# Fitting a helical minibinder to a histidine phosphatase family protein

The starting design is a 70-residue minibinder that lays its first helix across the target, a histidine phosphatase family protein from the Terrabacteria group.

Target sequence: MAAVGEGERATRVRRRRADRIRAPGRGRRAREVAQGVGPTRQQAPPRLDALKAARLRTFYAVRHAKAGSRSEWTGDDRKRPLNKKGLEQAEKLVSLLARYPIAAIYSSGYLRCVQTVRPLARSRKLEVKVSPSLEEGHGLEGLTEFLGDRSLDDVVLSTHGDIIDELVEDLVAREVIEPGEGGIDKGATWLLEADEHGMAVRARYIPAP

Starting binder sequence: MKEKLKEILWIIEDMKDKLYAEITELREEISKNKGGESSKKKKEKIKLLELQIDVLEIMEEEVKEMLKNA

Here is the predicted structure of the unmutated complex.
């Protein structure tokens, strides 16, 4: 029972494929032979290593849609809602993301983030799961917690501008995108493909609707 | 049954979202044109919309209790 290299014990962590390479065709391949997962490293039989190879997992990081003015809001900022334009953006996310096989939706507990993905959740018969990690002030680490969880794939993450800013800075610093590529607009989505270590190694910007 | 109750929750949430958006718009309009009879009527409408939200929250709790027992 190797500790697996880097990781171990009941943990796994281990810590494959994406074969979510965006090449034509949808691959199945290497599917699942299910390999065996995780375990372990190096020197495993070649077939297991090949099957663990780099199936990238997909995440959709959404900045909440347009909200009402902070200066006109007199209550708890966590409850400041989307404005009418933001609700329209939230409805349009349904068709904008229609082609993606979304399996789960997580959101900051801030109302505006939940509202942004509520129509999408309804259309896909999914719940919006609140996670404090996606709340304002948690930084990029809030996202990388999800990207590093190998059990998650095709997950929507509704969050805040400060976190998206840090994401973009990290993508530029690691040369995943060019400086100035994409954006950070409210209601926009970064489609991220993460490797087995939780690093986004490909990214594409989907403009706000 | 459980799926229908979840759809009802979604409807309630959608109705509340729209009421909040209207309140937001009214508050922005009051800010641009403070005072006067027009602002007073908009403030009264906000109170009515907030009451509607309170009623929807009561209904939401009832549906959530039904879901626990379903």
């Amino acid at each position: 029972m190797a500790a697996v290299g880097e990781g171990e014990r009941a943990t796994r962590v281990r810590r494959r494929r994406a074969d979510r390479i965006r090449a034509p065709g949808r691959g199945r391949r290497a599917r699942e032979v299910a390999q065996g997962v995780g375990p372990t490293r190096q020197q495993a039989p070649p077939r297991l290593d090949a099957l663990k190879a780099a199936r990238l997992r997909t995440f959709y990081a959404v900045r909440h849609a347009k909200a009402g003015s902070r200066s006109e809001w007199t209550g708890d900022d966590r409850k400041r809602p989307l404005n009418k334009k933001g609700l329209e953006q939230a409805e349009k996310l349904v068709s904008l993301l229609a082609r993606y096989p979304i399996a789960a939706i997580y959101s900051s507990g801030y109302l505006r983030c939940v509202q942004t993905v509520r129509p999408l959740a309804r259309s896909r018969k999914l719940e919006v799961k609140v996670s404090p990690s996606l709340e304002e002030g948690h930084g990029l680490e809030g996202l990388t917690e999800f990207l590093g969880d190998r059990s998650l794939d095709d997950v929507v993450l509704s969050t805040h501008g400060d976190i998206i800013d840090e994401l973009v800075e990290d993508l530029v610093a690691r040369e995943v995108i060019e400086p100035g590529e994409g954006g950070i607009d409210k209601g926009a989505t970064w489609l991220l493909e993460a490797d087995e270590h939780g690093m986004a190694v490909r990214a594409r910007y989907i403009p706000a609707p | 049954m459980k799926e229908k109750l979840k759809e009802i929750l979604w409807i309630i949430e959608d109705m509340k979202d729209k009421l909040y958006a209207e309140i937001t718009e009214l508050r922005e309009e009051i800010s641009k044109n403070k005072g006067g009879e027009s602002s007073k009527k908009k403030k009264e409408k906000i109170k009515l919309l907030e009451l509607q939200i309170d009623v929807l929250e009561i209904m939401e709790e009832e549906v959530k209790e039904m879901l626990k027992n379903a």

At one end of the interface, binder Trp10, Glu13 and Asp17 gather around target Arg118. In the middle, binder Tyr20 meets target Pro81, while binder Ala21 and Glu25 lie against target Lys84. At the far end, binder Ser31 hydrogen-bonds to target Glu72.

All structures and binding effects here are predicted by computation, and none is measured. Each candidate is made from, and compared with, the best design so far, called the template.

## Charged side chains along the first helix

What happens when E13K/D14H/E22M/E28Y replaces four of the binder's acidic residues?

Result: The candidate ranks far worse and cannot be placed reliably on the target. In the template, Glu13 forms a salt bridge with target Arg118, Asp14 lies near target Glu91, and Glu22 and Glu28 only graze the surface. A lysine facing Arg118 may be repelled, but the four mutations cannot be judged separately.

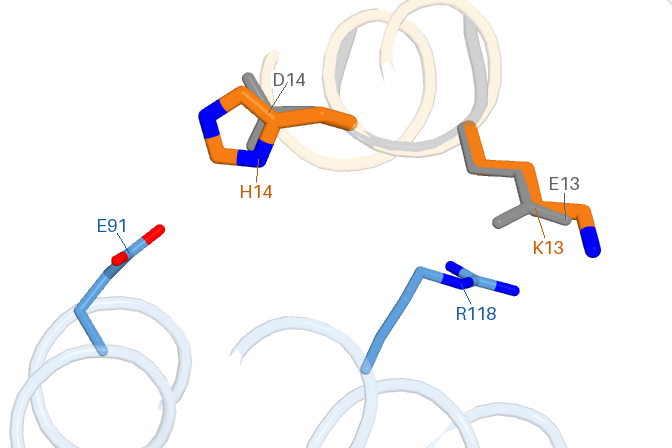
D14H and E13K are overlaid on the template's pose near target Glu91 and Arg118, with old side chains gray, new ones orange and target residues blue. In every panel, a dashed line is a polar contact in that particular model; the text counts only contacts that most of the models share.

How does W10E fare, trading an aromatic ring for an acid?

Result: The predicted loss is large, and the binder's position becomes uncertain. Its Trp10 rests against target Arg118 and Arg122. Glutamate complements their charge, but arginines also favor broad aromatic surfaces, which may matter more here.

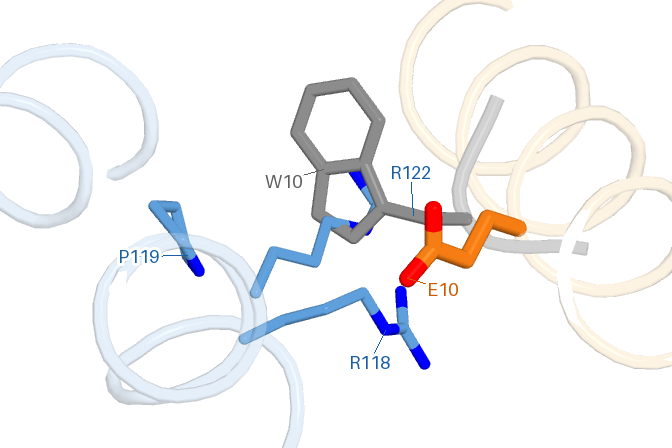
W10E is shown with target Arg118, Pro119 and Arg122.

Does shortening an acid by one carbon, in E25D, matter?

Result: Predicted affinity is much higher, and this becomes the template. Binder Asp25 still touches target Lys84, though the salt bridge is gone. New packing appears elsewhere, with binder Glu22, Thr24 and Ser31 meeting target Lys84, Asn83 and Glu72, respectively. The shorter side chain may let the helix settle more snugly.

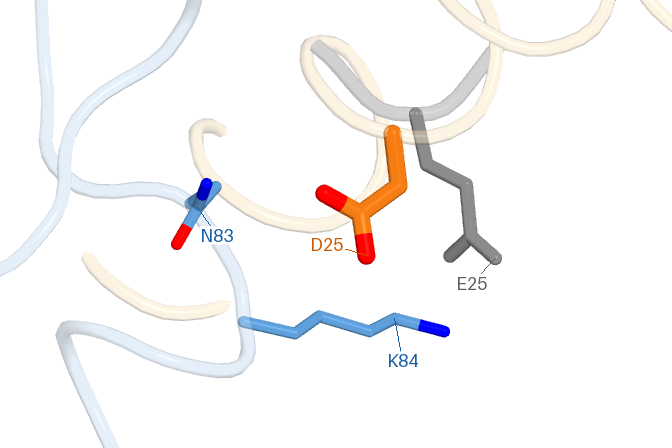
E25D is shown beside target Asn83 and Lys84.

What follows when E13L exchanges a charge for a hydrophobic side chain?

Result: The predicted effect is positive, and Leu13 joins the template. It gives up the salt bridge to target Arg118 but stays in contact. Leucine plausibly suits the nonpolar stem of that arginine.

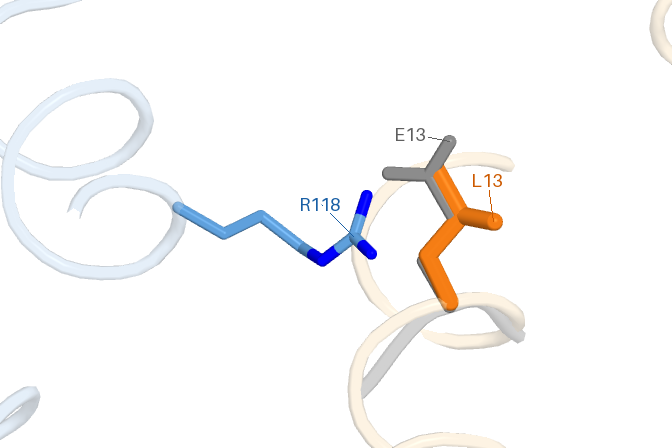
E13L is shown against target Arg118.

## The center of the interface

How does W10Y/D17E/A21K/R27N compare?

Result: It ranks far worse, with no dependable bound structure. In the template, Asp17 hydrogen-bonds to target Gln115 and pairs with target Arg118, while Ala21 nestles against target Asn83, Lys84 and Leu87. Longer side chains could disturb both sites. However, binder Trp10, on target Arg122, and the peripheral binder Arg27 change too.

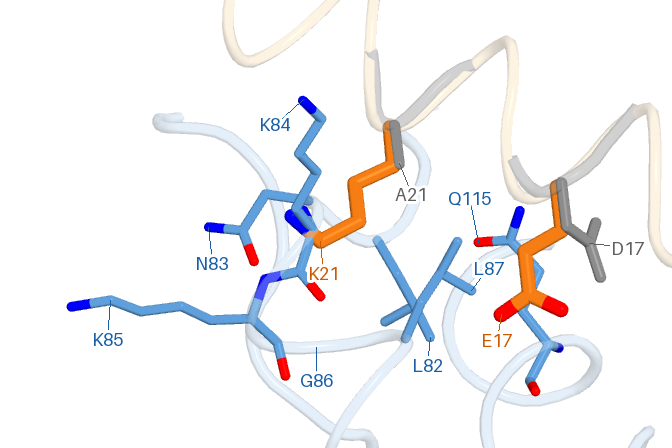
D17E and A21K are overlaid on the template's pose near target Asn83, Lys84, Leu87 and Gln115.

What about L13F/D17N/K18E/Y20F?

Result: Predicted affinity is far lower, and no trustworthy placement emerges. Asparagine keeps roughly the shape of binder Asp17 but lacks the charge for its salt bridge. That is only one possible cause, since binder Leu13, Lys18 and Tyr20 touch target Arg118, Leu87 and Pro81, respectively.

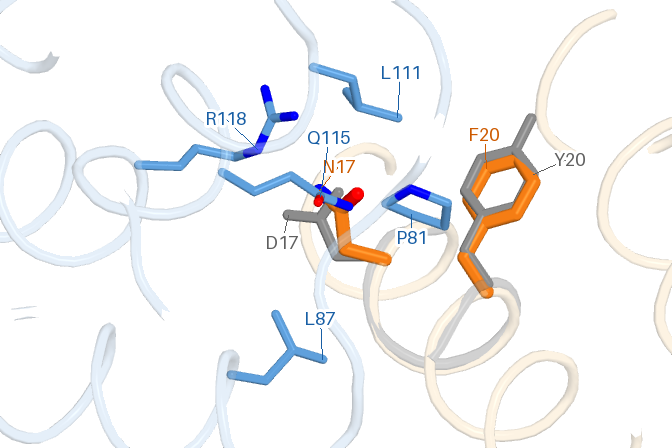
D17N and Y20F are overlaid on the template's pose near target Pro81, Leu87, Gln115 and Arg118.

Where does L13V/D17R/A21S/D25F rank?

Result: It falls far below the template, with its new contacts unresolved. Binder Arg17 would bring positive charge toward target Arg118, and binder Phe25 would add bulk beside target Lys84. Either could hurt, as could the subtler mutations at positions 13 and 21.

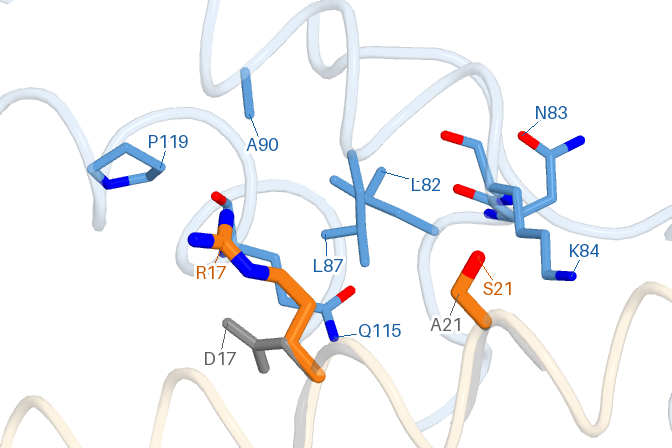
D17R and A21S are overlaid on the template's pose near target Asn83, Lys84, Leu87 and Gln115.

What does A21Y/D25Q/R27F/S31N do?

Result: The predicted effect is strongly negative, and the binding arrangement is unclear. Tyrosine may not fit where binder Ala21 sits, and glutamine restores length at position 25 without the charge. The candidate also replaces Ser31, which hydrogen-bonds to target Glu72, so no single cause can be assigned.

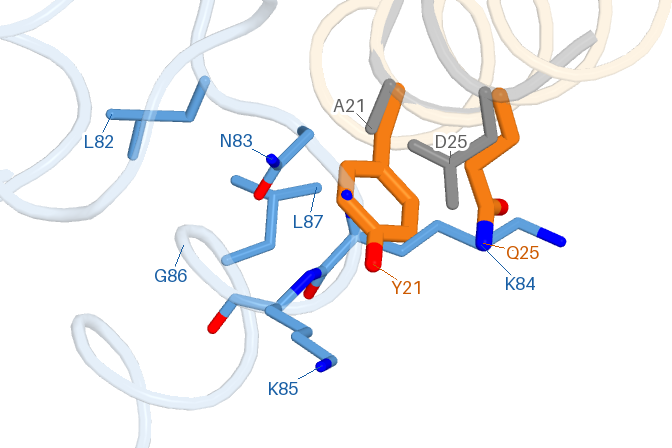
A21Y and D25Q are overlaid on the template's pose near target Asn83, Lys84 and Leu87.

## The second helix and the target's loops

What does K47A, in the binder's second helix, change?

Result: The ranking holds about level, and the template keeps Lys47. Neither side chain makes lasting contact with the target, which probably explains the indifference.

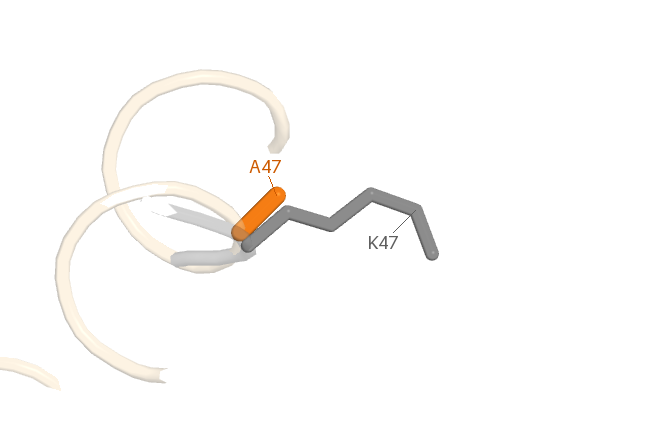
K47A is shown with no target residue close enough to draw.

How does the binder respond to Y20L/T24V/E28D/K34P?

Result: There is a predicted gain, and all four mutations enter the template. Binder Thr24 touches target Asn83, whereas Val24 also reaches target Gly68, Trp73 and Pro81. Swapping a hydroxyl for a methyl plausibly suits this largely nonpolar loop surface, although no candidate isolates it. Binder Leu20 keeps the contact with Pro81, and positions 28 and 34 have no consistent partner before or after. The gain comes despite binder Ser31 losing its hydrogen bond to target Glu72.

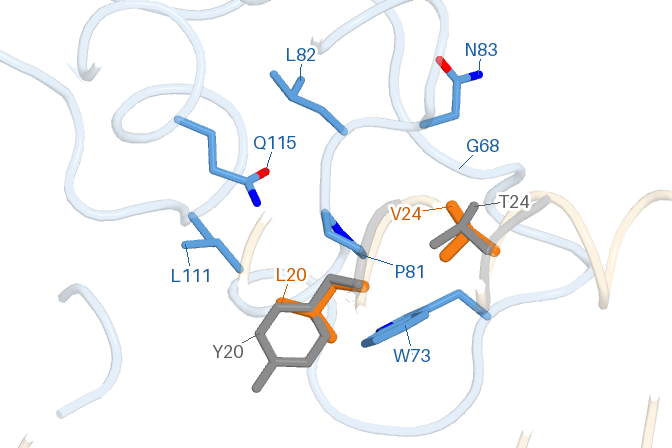
T24V and Y20L are shown with target Gly68, Trp73, Pro81 and Asn83.

## Facing the target's helices

What comes of reversing one charge with D17K?

Result: A large predicted loss follows, leaving no reliable pose. Binder Asp17 lies against target Leu87, hydrogen-bonds to target Gln115 and forms a salt bridge with target Arg118. This lone mutation shows that the position matters to the prediction, probably because lysine cannot reproduce that network and repels the arginine.

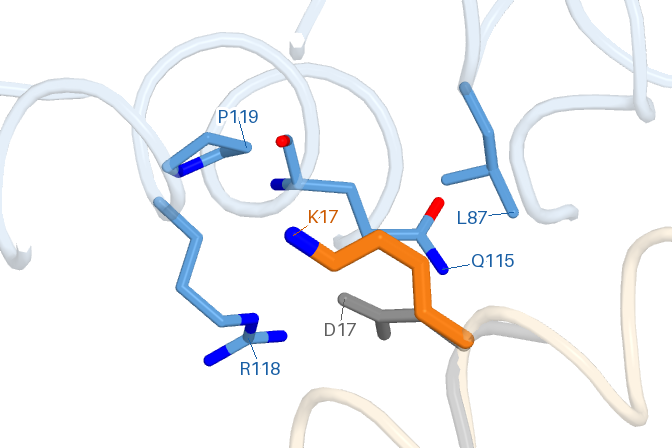
D17K is overlaid on the template's pose near target Leu87, Gln115 and Arg118.

And what of removing a charge with D14S?

Result: Predicted affinity is essentially unchanged, so Asp14 stays. Serine removes a like-charge pairing with target Glu91 but gains no steady partner. The apparent repulsion seems to cost little.

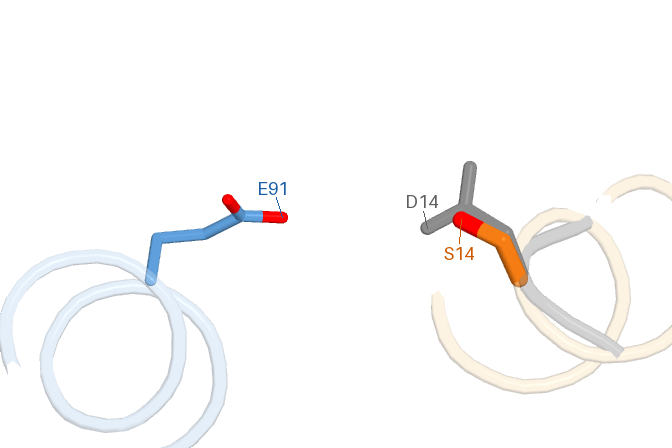
D14S is shown near target Glu91.

Does K6L, early in the first helix, make a difference?

Result: The predicted effect is neutral, and the template stands. Neither lysine nor leucine consistently reaches the target, so the added hydrophobic surface seems to go unused.

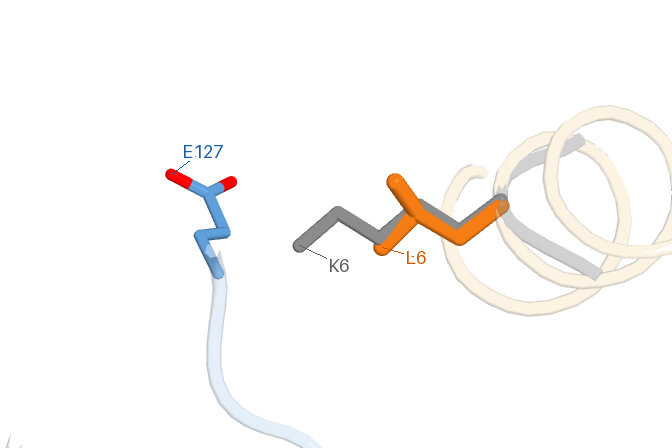
K6L is shown with target Glu127.

How does E7F/D17E/D25R/R27K turn out?

Result: It ranks far worse, and its placement is in doubt. The binder loses Glu7, a salt-bridge partner of target Arg122, and position 25 turns positive beside target Lys84. Binder Glu17 keeps its charge but may be too long, while position 27 only skims the target in the template. Their separate contributions remain unknown.

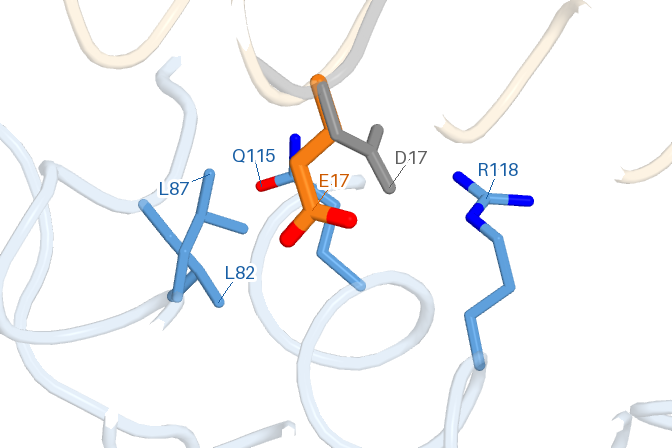
D17E is overlaid on the template's pose near target Leu87, Gln115 and Arg118.

What does A21E do on its own?

Result: Predicted affinity is much lower. Binder Glu21 still touches target Asn83, Lys84 and Leu87, but binder Asp17, Glu22 and Val24 lose their packing against target Leu87, Lys84 and Trp73, respectively. The larger side chain appears to wedge the helix away, outweighing any attraction to Lys84.

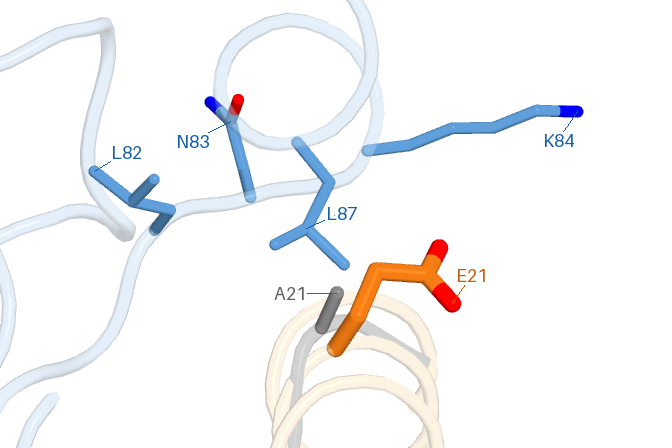
A21E is shown with target Leu82, Asn83, Lys84 and Leu87.

## The edge near target Glu72

What happens when S31A removes a hydroxyl?

Result: The candidate ranks about the same and is not kept. Alanine touches target Glu72 as serine does. The template already lacks the hydrogen bond here, so the hydroxyl probably contributes little.

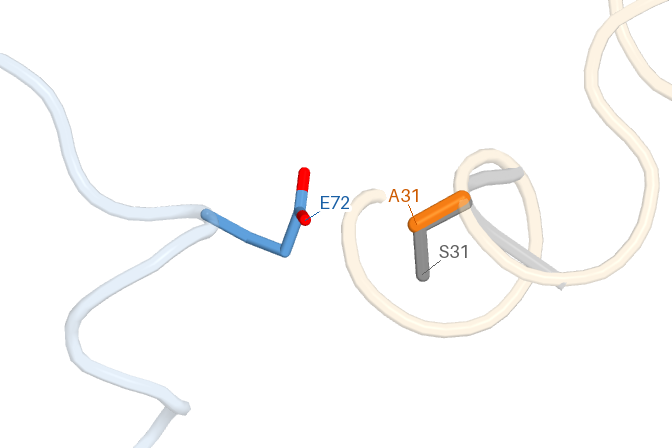
S31A is shown beside target Glu72.

What if S31G removes the side chain altogether?

Result: There is no clear predicted gain or loss, and Ser31 remains. Glycine only brushes target Glu72, while binder Asp28 gains a hydrogen bond to the backbone of target Ser69. These changes may offset each other, or both may be minor.

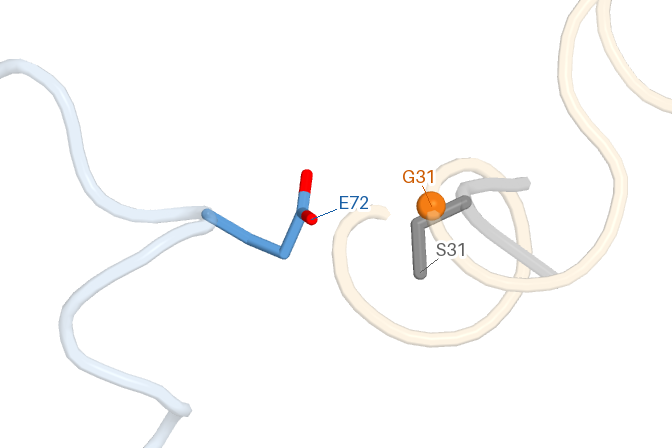
S31G is shown beside target Glu72.

## The interface as a whole

The best design carries E13L/Y20L/T24V/E25D/E28D/K34P. It ranks far better than the start, and its interface is predicted with confidence.

Final binder sequence: MKEKLKEILWIILDMKDKLLAEIVDLRDEISKNPGGESSKKKKEKIKLLELQIDVLEIMEEEVKEMLKNA

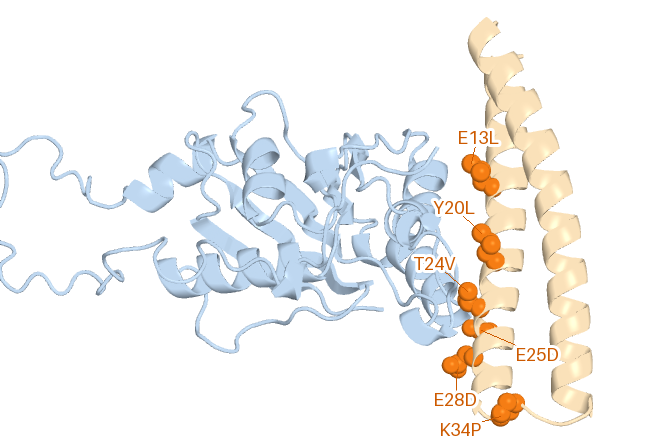
The final complex has the target in pale blue and the binder in pale orange, with side chains that differ from the start as orange spheres.

The predictions favor a helix centered on a short acid at position 17, meeting target Gln115 and Arg118, and a small alanine at 21, against target Asn83, Lys84 and Leu87. Beside the target's arginines, they prefer tryptophan at 10 and leucine at 13 over glutamate. At 25 they prefer aspartate to glutamate, even at the cost of a salt bridge. Leu20 and Val24 appear to suit the target's loops around Pro81, though they are favored only as part of a group.

The predictions argue against lysine at 17, a long side chain at 21 and an acid in place of Trp10. Binder positions 6, 14, 31 and 47 tolerate the mutations tried but offer no predicted gain. Overall, the favored binder keeps its central polar network and fits closely around it, since an opposite charge alone does not ensure higher predicted affinity.